# A nanobody against the helical face of KhpA

The nanobody in this study covered a largely hydrophobic, helical surface of KhpA, an RNA-binding protein from the Terrabacteria group. Leucine, isoleucine, alanine and methionine side chains made up much of the site, with a few polar residues among them.

Target sequence: MGNFEALIQNLIQPLLSFPQELEVLNLGESDGFYTYCAKVSEADLGRVIGKNGHIAQAIRTILYAMASKEGVKVRLNIESK

Starting nanobody: QVQLQESGGGLVQAGGSLRLSCAASGSVSGILVMGWYRQAPGKQRELVAAILSSGYTMYANSVKGRFTISRDNAANTVYLQMNSLKPEDTAVYYCNVWILRSSGRLEQYWGQGTQVTVSS

Folding the sequences together gives this model.
């Protein structure tokens, strides 16, 4: 079973002004989904979400596609610290 | 529009090596992920290796220690060095690229594929 913390970190980190504040939490499996939470500085949240959520959706699209190729369902929540 | 051109496939004996290349051309600004997938007859396409713009690499468990992915950012080219090849590695190998446009639109591109055949 793949652990996607590092993939999430590497997709988000280049977007951040404060990459040292990035924290990716593996919240575990429930009902066949592995849930992750990426916490970013408050100053970076808007950039990671993007206008109309487009950046967050792009991050999720890549993550879900790669997880699906390993047969894994994932969820990603993006929050400020 | 992006074009992906794979090269380096072929027939090789078990234990041998091949190096695949995939050159991306066209509107290539914003590449986030370059990678290799493979599909054997009767099987689903599977991830082999990927490299992110950060330099982070991922490998399928079946190829770890034998395959190495790398990229030349100036040439927008990704390579897959395949060592210690096994008959189980026989497949069509596809180059794959994810691009995030300045508009926020995410695009995915696939190459046409290159055949790798490993004889016992």
């Amino acid at each position: 079973m793949g652990n996607f913390e590092a993939l999430i970190q590497n997709l988000i980190q280049p977007l951040l002004s404060f990459p040292q504040e990035l924290e990716v939490l593996n919240l575990g499996e429930s009902d066949g989904f592995y849930t992750y939470c990426a916490k970013v500085s408050e100053a970076d949240l808007g950039r990671v979400i993007g206008k109309n959520g487009h950046i967050a959706q792009a991050i999720r699209t890549i993550l879900y596609a790669m997880a699906s190729k390993e047969g894994v369902k994932v969820r990603l929540n993006i929050e400020s610290k | 529009q992006v074009q992906l051109q794979e090269s380096g496939g072929g027939l090789v004996q078990a234990g041998g090596s091949l190096r695949l290349s995939c050159a991306a051309s066209g509107s290539v600004s914003g590449i986030l992920v370059m990678g290799w997938y493979r599909q054997a007859p009767g099987k689903q396409r599977e991830l082999v290796a990927a490299i992110l713009s950060s330099g982070y690499t991922m490998y399928a468990n079946s190829v770890k220690g034998r395959f190495t992915i790398s990229r030349d950012n100036a040439a927008n080219t990704v390579y897959l060095q395949m060592n210690s090849l096994k008959p189980e590695d026989t497949a069509v190998y596809y180059c794959n690229v994810w691009i995030l446009r300045s508009s926020g639109r995410l695009e995915q591109y696939w190459g046409q594929g290159t055949q790798v055949t490993v004889s016992s």

All structures and outcomes here were computed, and none was measured. Residues are numbered sequentially along each chain, without an antibody numbering scheme.

Initially, the binder's CDR2 loop lay against target Ala6, Leu7, Asn10 and Leu11, while CDR3 covered Ala58, Thr61, Ile62 and Ala65. Each design introduced one mutation into the baseline, the best binder up to that point.

## Tyr56 to Arg

With Tyr56 changed to Arg, affinity for KhpA was estimated to be lower than the baseline's. The CDR2 tyrosine had rested on target Ala6, Leu7 and Asn10, and the variant could not be placed reliably. A flexible, charged chain was probably a poor substitute for a flat ring.

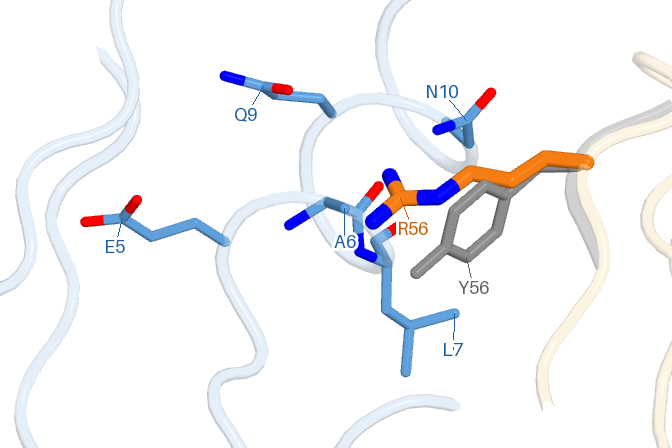
Tyr56 to Arg, overlaid on the earlier pose near target Ala6, Leu7 and Asn10, with the old side chain gray, the new one orange and target residues blue. In every panel, a dashed line is a polar contact in that particular model; the text follows the consensus of the predictions, so the two can differ.

## Gly104 to Lys

The Gly104 to Lys variant seemed, in the model, to bind less strongly than the baseline. This CDR3 glycine had only grazed target His54 and Ile55, and the variant's position was uncertain. Such light contact did not explain the loss, although the loop may have needed glycine's flexibility.

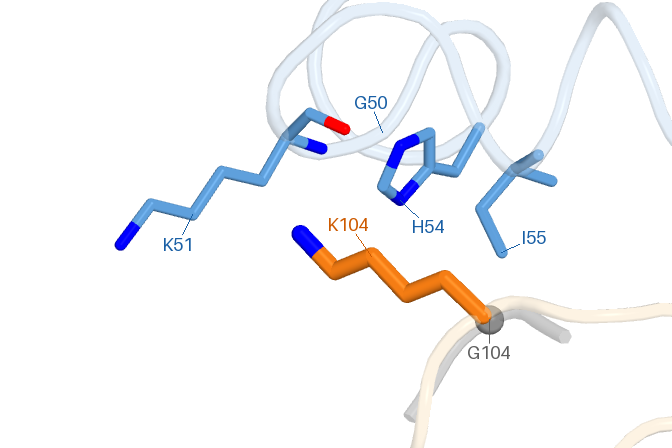
Gly104 to Lys, overlaid on the earlier pose near target His54 and Ile55.

## Trp98 to Phe

Changing Trp98 to Phe weakened predicted binding. The CDR3 tryptophan had covered target Thr61, Ile62 and Ala65, whereas no dependable arrangement emerged with phenylalanine. The smaller ring may have spanned too little of the helix.

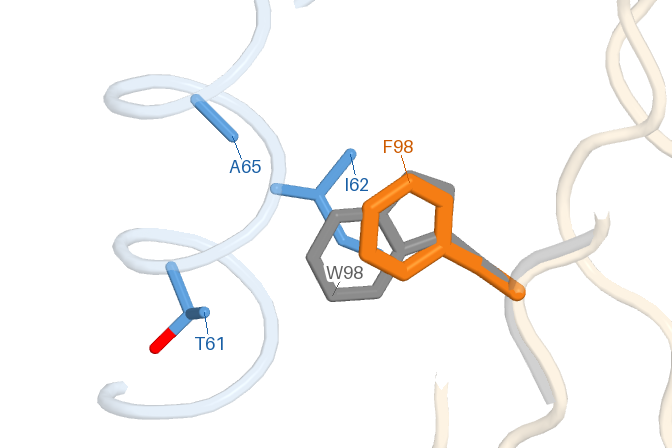
Trp98 to Phe, overlaid on the earlier pose near target Thr61, Ile62 and Ala65.

## Met58 to Phe

With Phe in place of Met58, the nanobody ended up a weaker binder by prediction. The CDR2 methionine had leaned on target Leu7, and the variant's docking was unresolved. A rigid ring perhaps fitted less readily than a pliable chain.

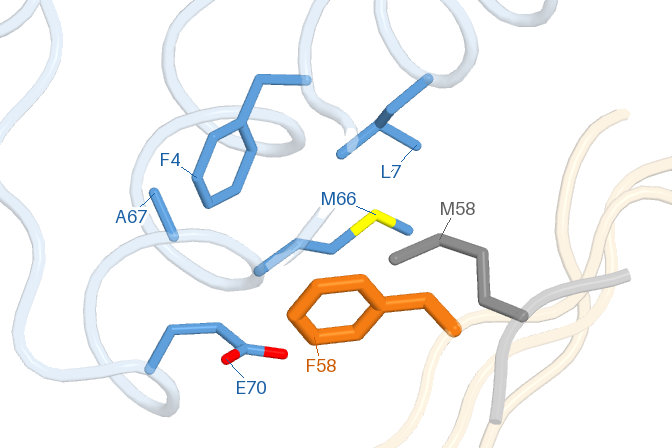
Met58 to Phe, with target Phe4, Leu7 and Met66.

## Trp98 to Met

The Trp98 to Met variant's estimated affinity fell below the baseline's. No trustworthy model showed what replaced the indole's contacts with target Thr61, Ile62 and Ala65. Together with the phenylalanine result, this suggested that the position needed breadth as well as hydrophobicity.

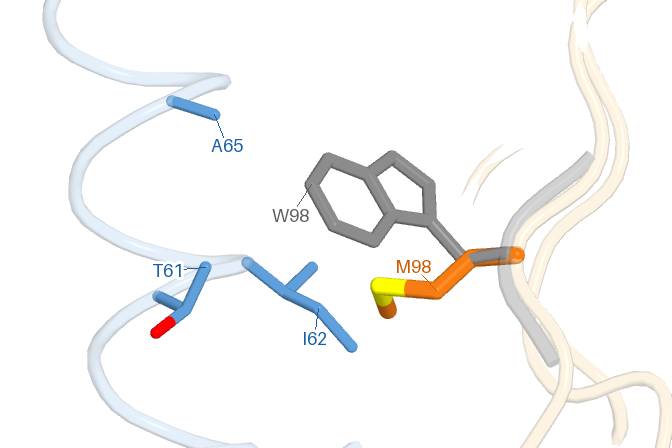
Trp98 to Met, overlaid on the earlier pose beside target Thr61, Ile62 and Ala65.

## Leu106 to Gln

The Leu106 to Gln variant appeared to bind less strongly in the calculation. In CDR3, leucine had nestled against target Ala58, Thr61 and Ile62; the glutamine variant had no well-defined placement. Burying an amide on this mostly nonpolar patch would probably cost hydration with little return.

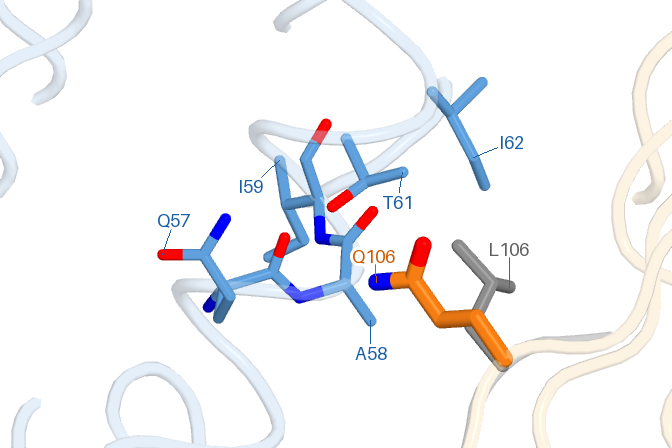
Leu106 to Gln, overlaid on the earlier pose near target Ala58, Thr61 and Ile62.

## Tyr56 to Ile

Replacing Tyr56 with Ile reduced predicted binding and left the complex uncertain. Isoleucine is hydrophobic but compact and branched, so it presumably could not reproduce the ring's coverage of target Ala6, Leu7 and Asn10.

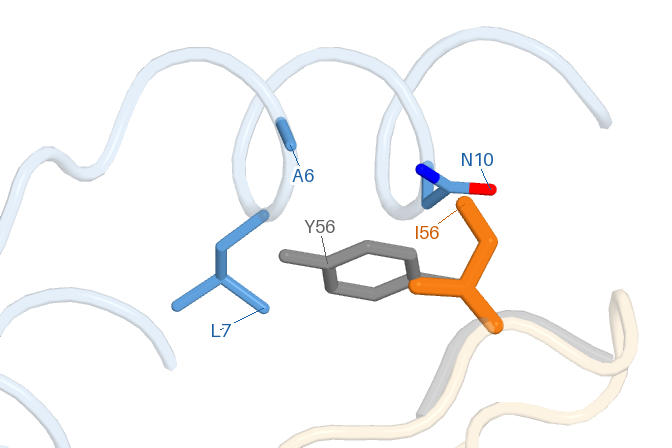
Tyr56 to Ile, overlaid on the earlier pose near target Ala6, Leu7 and Asn10.

## Ser54 to Asn

Exchanging Ser54 for Asn gave a binder expected to be weaker. The CDR2 serine had formed a hydrogen bond with target Asn10, and the variant could not be positioned with confidence. Asparagine also forms hydrogen bonds, but its extra length may have spoiled the geometry.

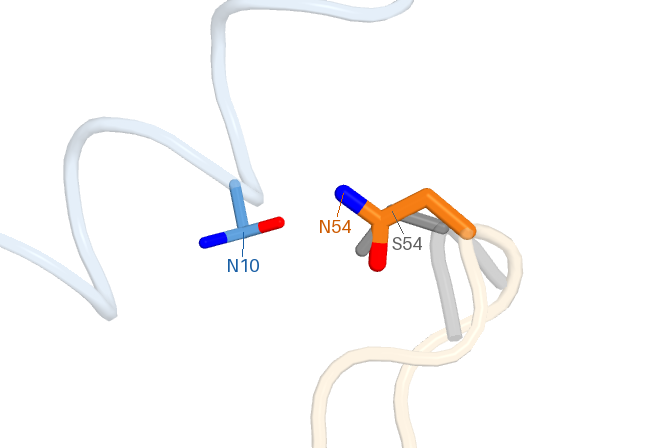
Ser54 to Asn, overlaid on the earlier pose beside target Asn10.

## Met58 to Val

Affinity of the Met58 to Val variant was estimated to be lower than the baseline's, and its orientation was unclear. With both valine and phenylalanine disfavored, methionine's long, unbranched chain seemed suited to reaching target Leu7. The starting nanobody remained the baseline.

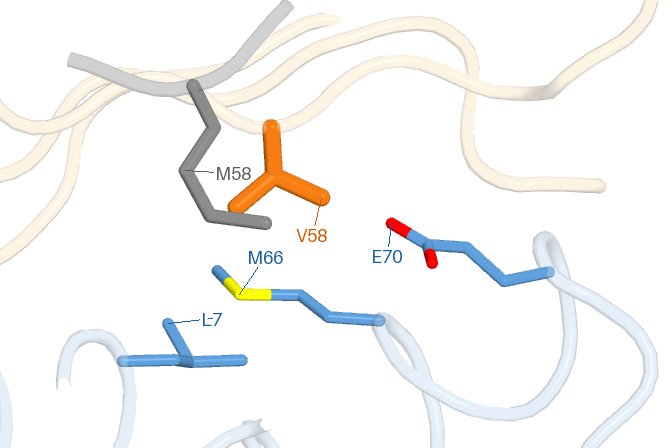
Met58 to Val, with target Leu7, Met66 and Glu70.

## Leu32 to Tyr

The Leu32 to Tyr variant was modelled as binding more strongly than the baseline. The CDR1 leucine had merely brushed target Ile62. Tyrosine packed against Leu11, Leu15 and Ile62 and formed a hydrogen bond to the backbone of Leu11, apparently filling underused space while anchoring its polar tip.

Elsewhere, binder Ala60 gained contact with target Lys69, and binder Leu106 with target Ile55. This design became the baseline.

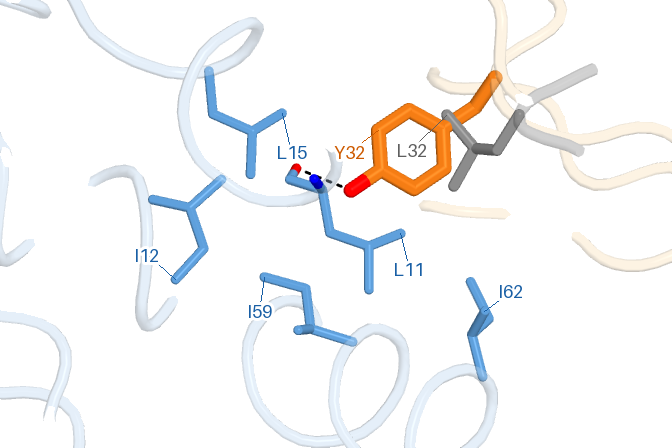
Leu32 to Tyr, with target Leu11, Leu15 and Ile62.

## Tyr56 to Arg, alongside Tyr32

On the new baseline, changing Tyr56 to Arg greatly weakened predicted binding. Again, no reliable arrangement replaced the ring's packing on target Ala6, Leu7 and Asn10. The added CDR1 contacts evidently could not compensate.

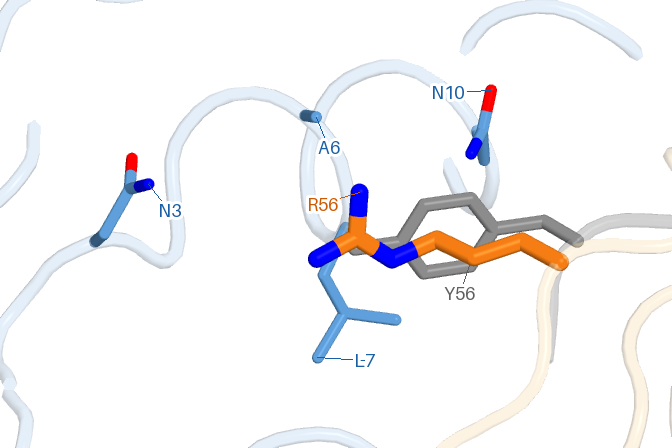
Tyr56 to Arg, with target Asn3, Ala6, Leu7 and Asn10.

## Tyr56 to Trp

Substituting Trp for Tyr56 produced a stronger predicted binder. Tryptophan touched the same target residues, Ala6, Leu7 and Asn10, plausibly covering them more fully with the broad aromatic face that arginine and isoleucine lacked.

The nanobody also shifted, so the gain may not have been purely local. Binder Leu100 met target Ile55, and binder Leu106 picked up target Thr61 and Ile62. Binder Leu47, Ala60 and Trp98 lost contact with target Met66, Lys69 and Ala58, respectively. Trp56 joined Tyr32 in the baseline.

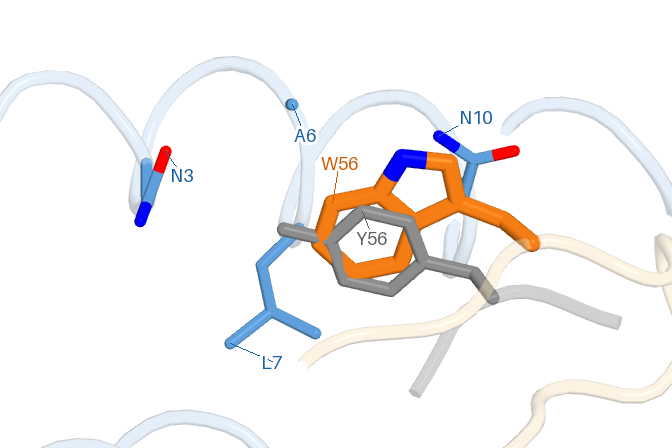
Tyr56 to Trp, with target Asn3, Ala6, Leu7 and Asn10.

## Tyr32 to Val

The Tyr32 to Val variant's estimated affinity was far below the baseline's. Tyrosine had packed on target Leu11 and Ile62 and bonded to the Leu11 backbone. Valine, which yielded no credible complex, was probably too short for that packing and had no hydroxyl to offer.

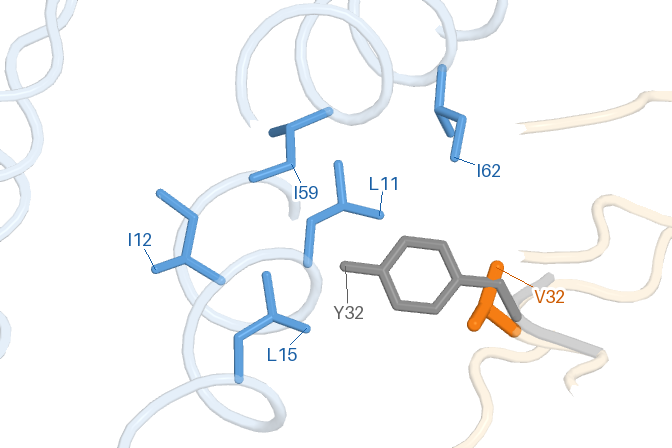
Tyr32 to Val, overlaid on the earlier pose near target Leu11, Leu15 and Ile62.

## Leu52 to Tyr

By prediction, the Leu52 to Tyr variant bound much less strongly than the baseline. The CDR2 leucine had sat against target Leu7, Asn10 and Leu11, and the variant's placement was unreliable. Tyrosine may have pushed its hydroxyl into nonpolar surroundings with no hydrogen-bond partner.

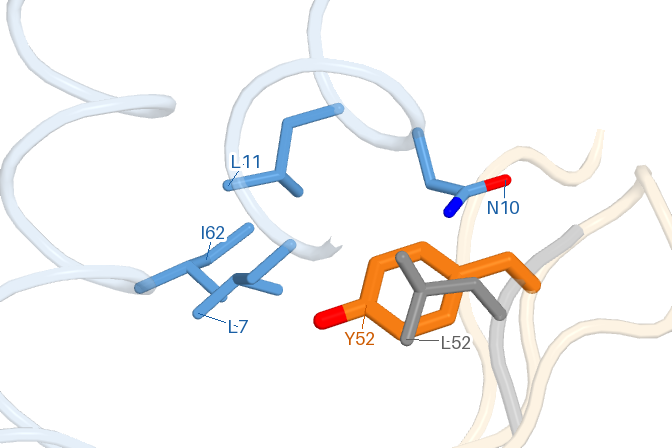
Leu52 to Tyr, with target Leu7, Asn10, Leu11 and Ile62.

## Leu52 to Ala

Shortening Leu52 to Ala weakened modelled binding. Alanine gave up the packing on target Leu7 and Leu11 and scarcely reached Asn10, probably leaving a gap over the hydrophobic surface.

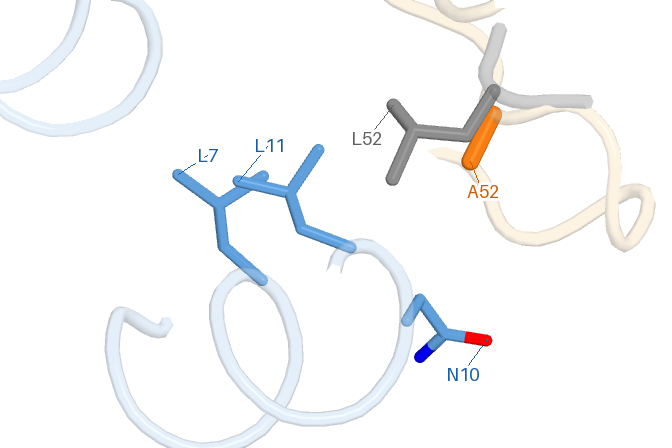
Leu52 to Ala, with target Leu7, Asn10 and Leu11.

## Leu52 to Phe

With Phe in place of Leu52, the nanobody emerged as a stronger predicted binder. The ring kept contact with target Leu7 and Leu11 and traded Asn10 for Met66, while binder Tyr32 lost its packing on target Ile62.

The site thus seemed to favor nonpolar bulk. Because phenylalanine differs from tyrosine only by the hydroxyl, that group was the likely cause of tyrosine's poor showing here. Phe52 was carried forward.

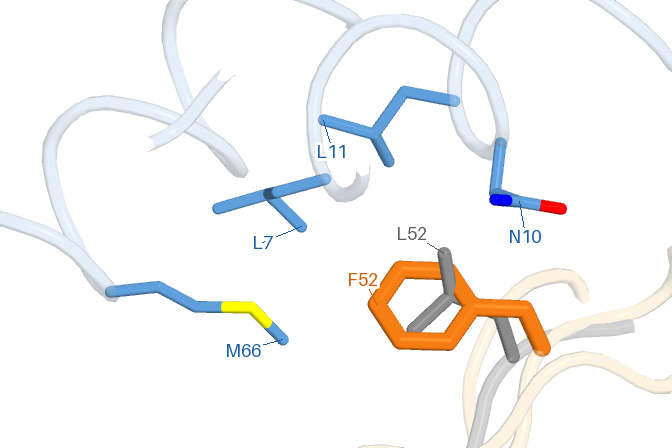
Leu52 to Phe, with target Leu7, Asn10, Leu11 and Met66.

## Tyr32 to Phe

Affinity of the Tyr32 to Phe variant was estimated to be much lower than the baseline's, and its binding mode was undetermined. Tyrosine had lain against target Leu11, Pro14 and Leu15 while bonding to the Leu11 backbone. Since the mutation removed only the hydroxyl, that hydrogen bond appeared important. The same group could therefore help or hurt, probably depending on whether it found a partner.

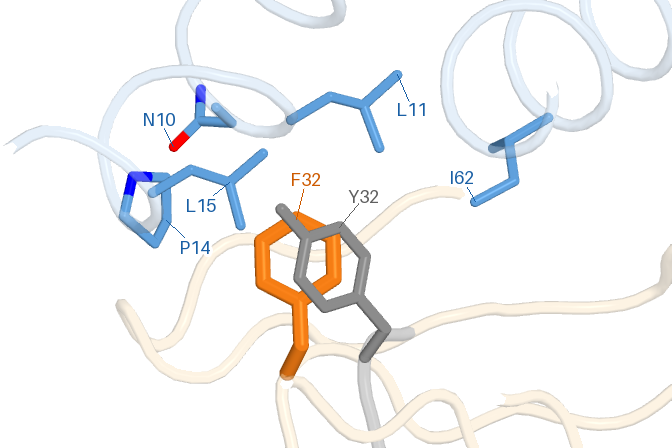
Tyr32 to Phe, with target Leu11, Pro14 and Leu15.

## Ser53 to Val

The Ser53 to Val variant appeared in the model to bind more strongly than the baseline. The CDR2 serine had only skimmed target Pro14, whereas valine packed against it, its methyl groups presumably better matched to proline's nonpolar ring. Although framework Tyr37 lost contact with target Lys69, the mutation was retained.

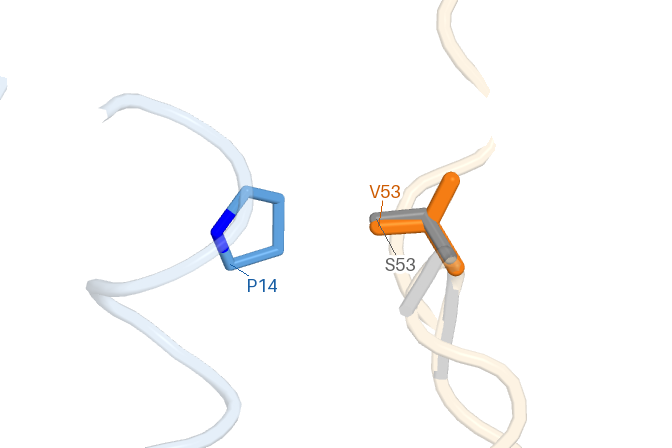
Ser53 to Val, with target Pro14.

## The final nanobody

The best design combined Tyr32, Phe52, Val53 and Trp56. It had a confidently modelled interface and was predicted to bind far more strongly than the starting nanobody.

Final sequence: QVQLQESGGGLVQAGGSLRLSCAASGSVSGIYVMGWYRQAPGKQRELVAAIFVSGWTMYANSVKGRFTISRDNAANTVYLQMNSLKPEDTAVYYCNVWILRSSGRLEQYWGQGTQVTVSS

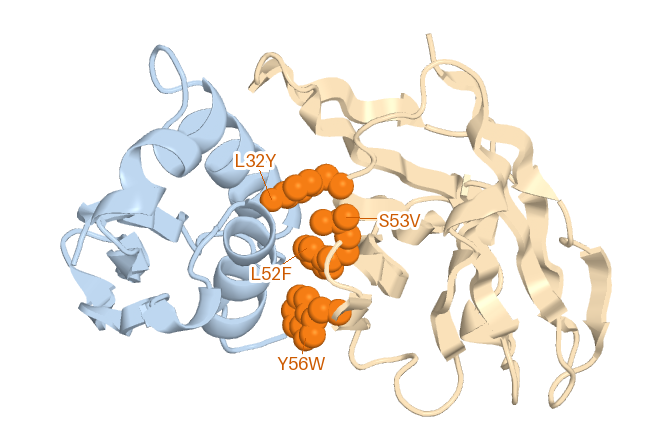
The whole final complex, with the target pale blue, the binder pale orange and side chains that differ from the start as orange spheres.

## What KhpA wanted from a binder

The predictions favored broad hydrophobic coverage, with polar groups where they had partners. Binder Phe52 bridged target Leu7, Asn10, Leu11 and Met66, Trp56 covered target Ala6, Leu7 and Asn10, and Val53 met target Pro14. Binder Tyr32 combined packing on target Leu11, Pro14 and Leu15 with a hydrogen bond to the Leu11 backbone, while the small Ser54 bonded to target Asn10.

In CDR3, the models favored keeping the large Trp98 over target Thr61, Ile62 and Ala65, and the nonpolar Leu106 over Ala58, Thr61 and Ile62. Binder Leu100 touched target Ile55 but was never varied. Binder Met58 and Gly104 outperformed the replacements tried.

The predictions argued against shrinking the binder's side chains at 32, 52, 56 or 98, lengthening Ser54, introducing positive charge at 56 or 104, or placing an amide at 106. They favored an aromatic ring with a hydroxyl at position 32 and one without it at position 52.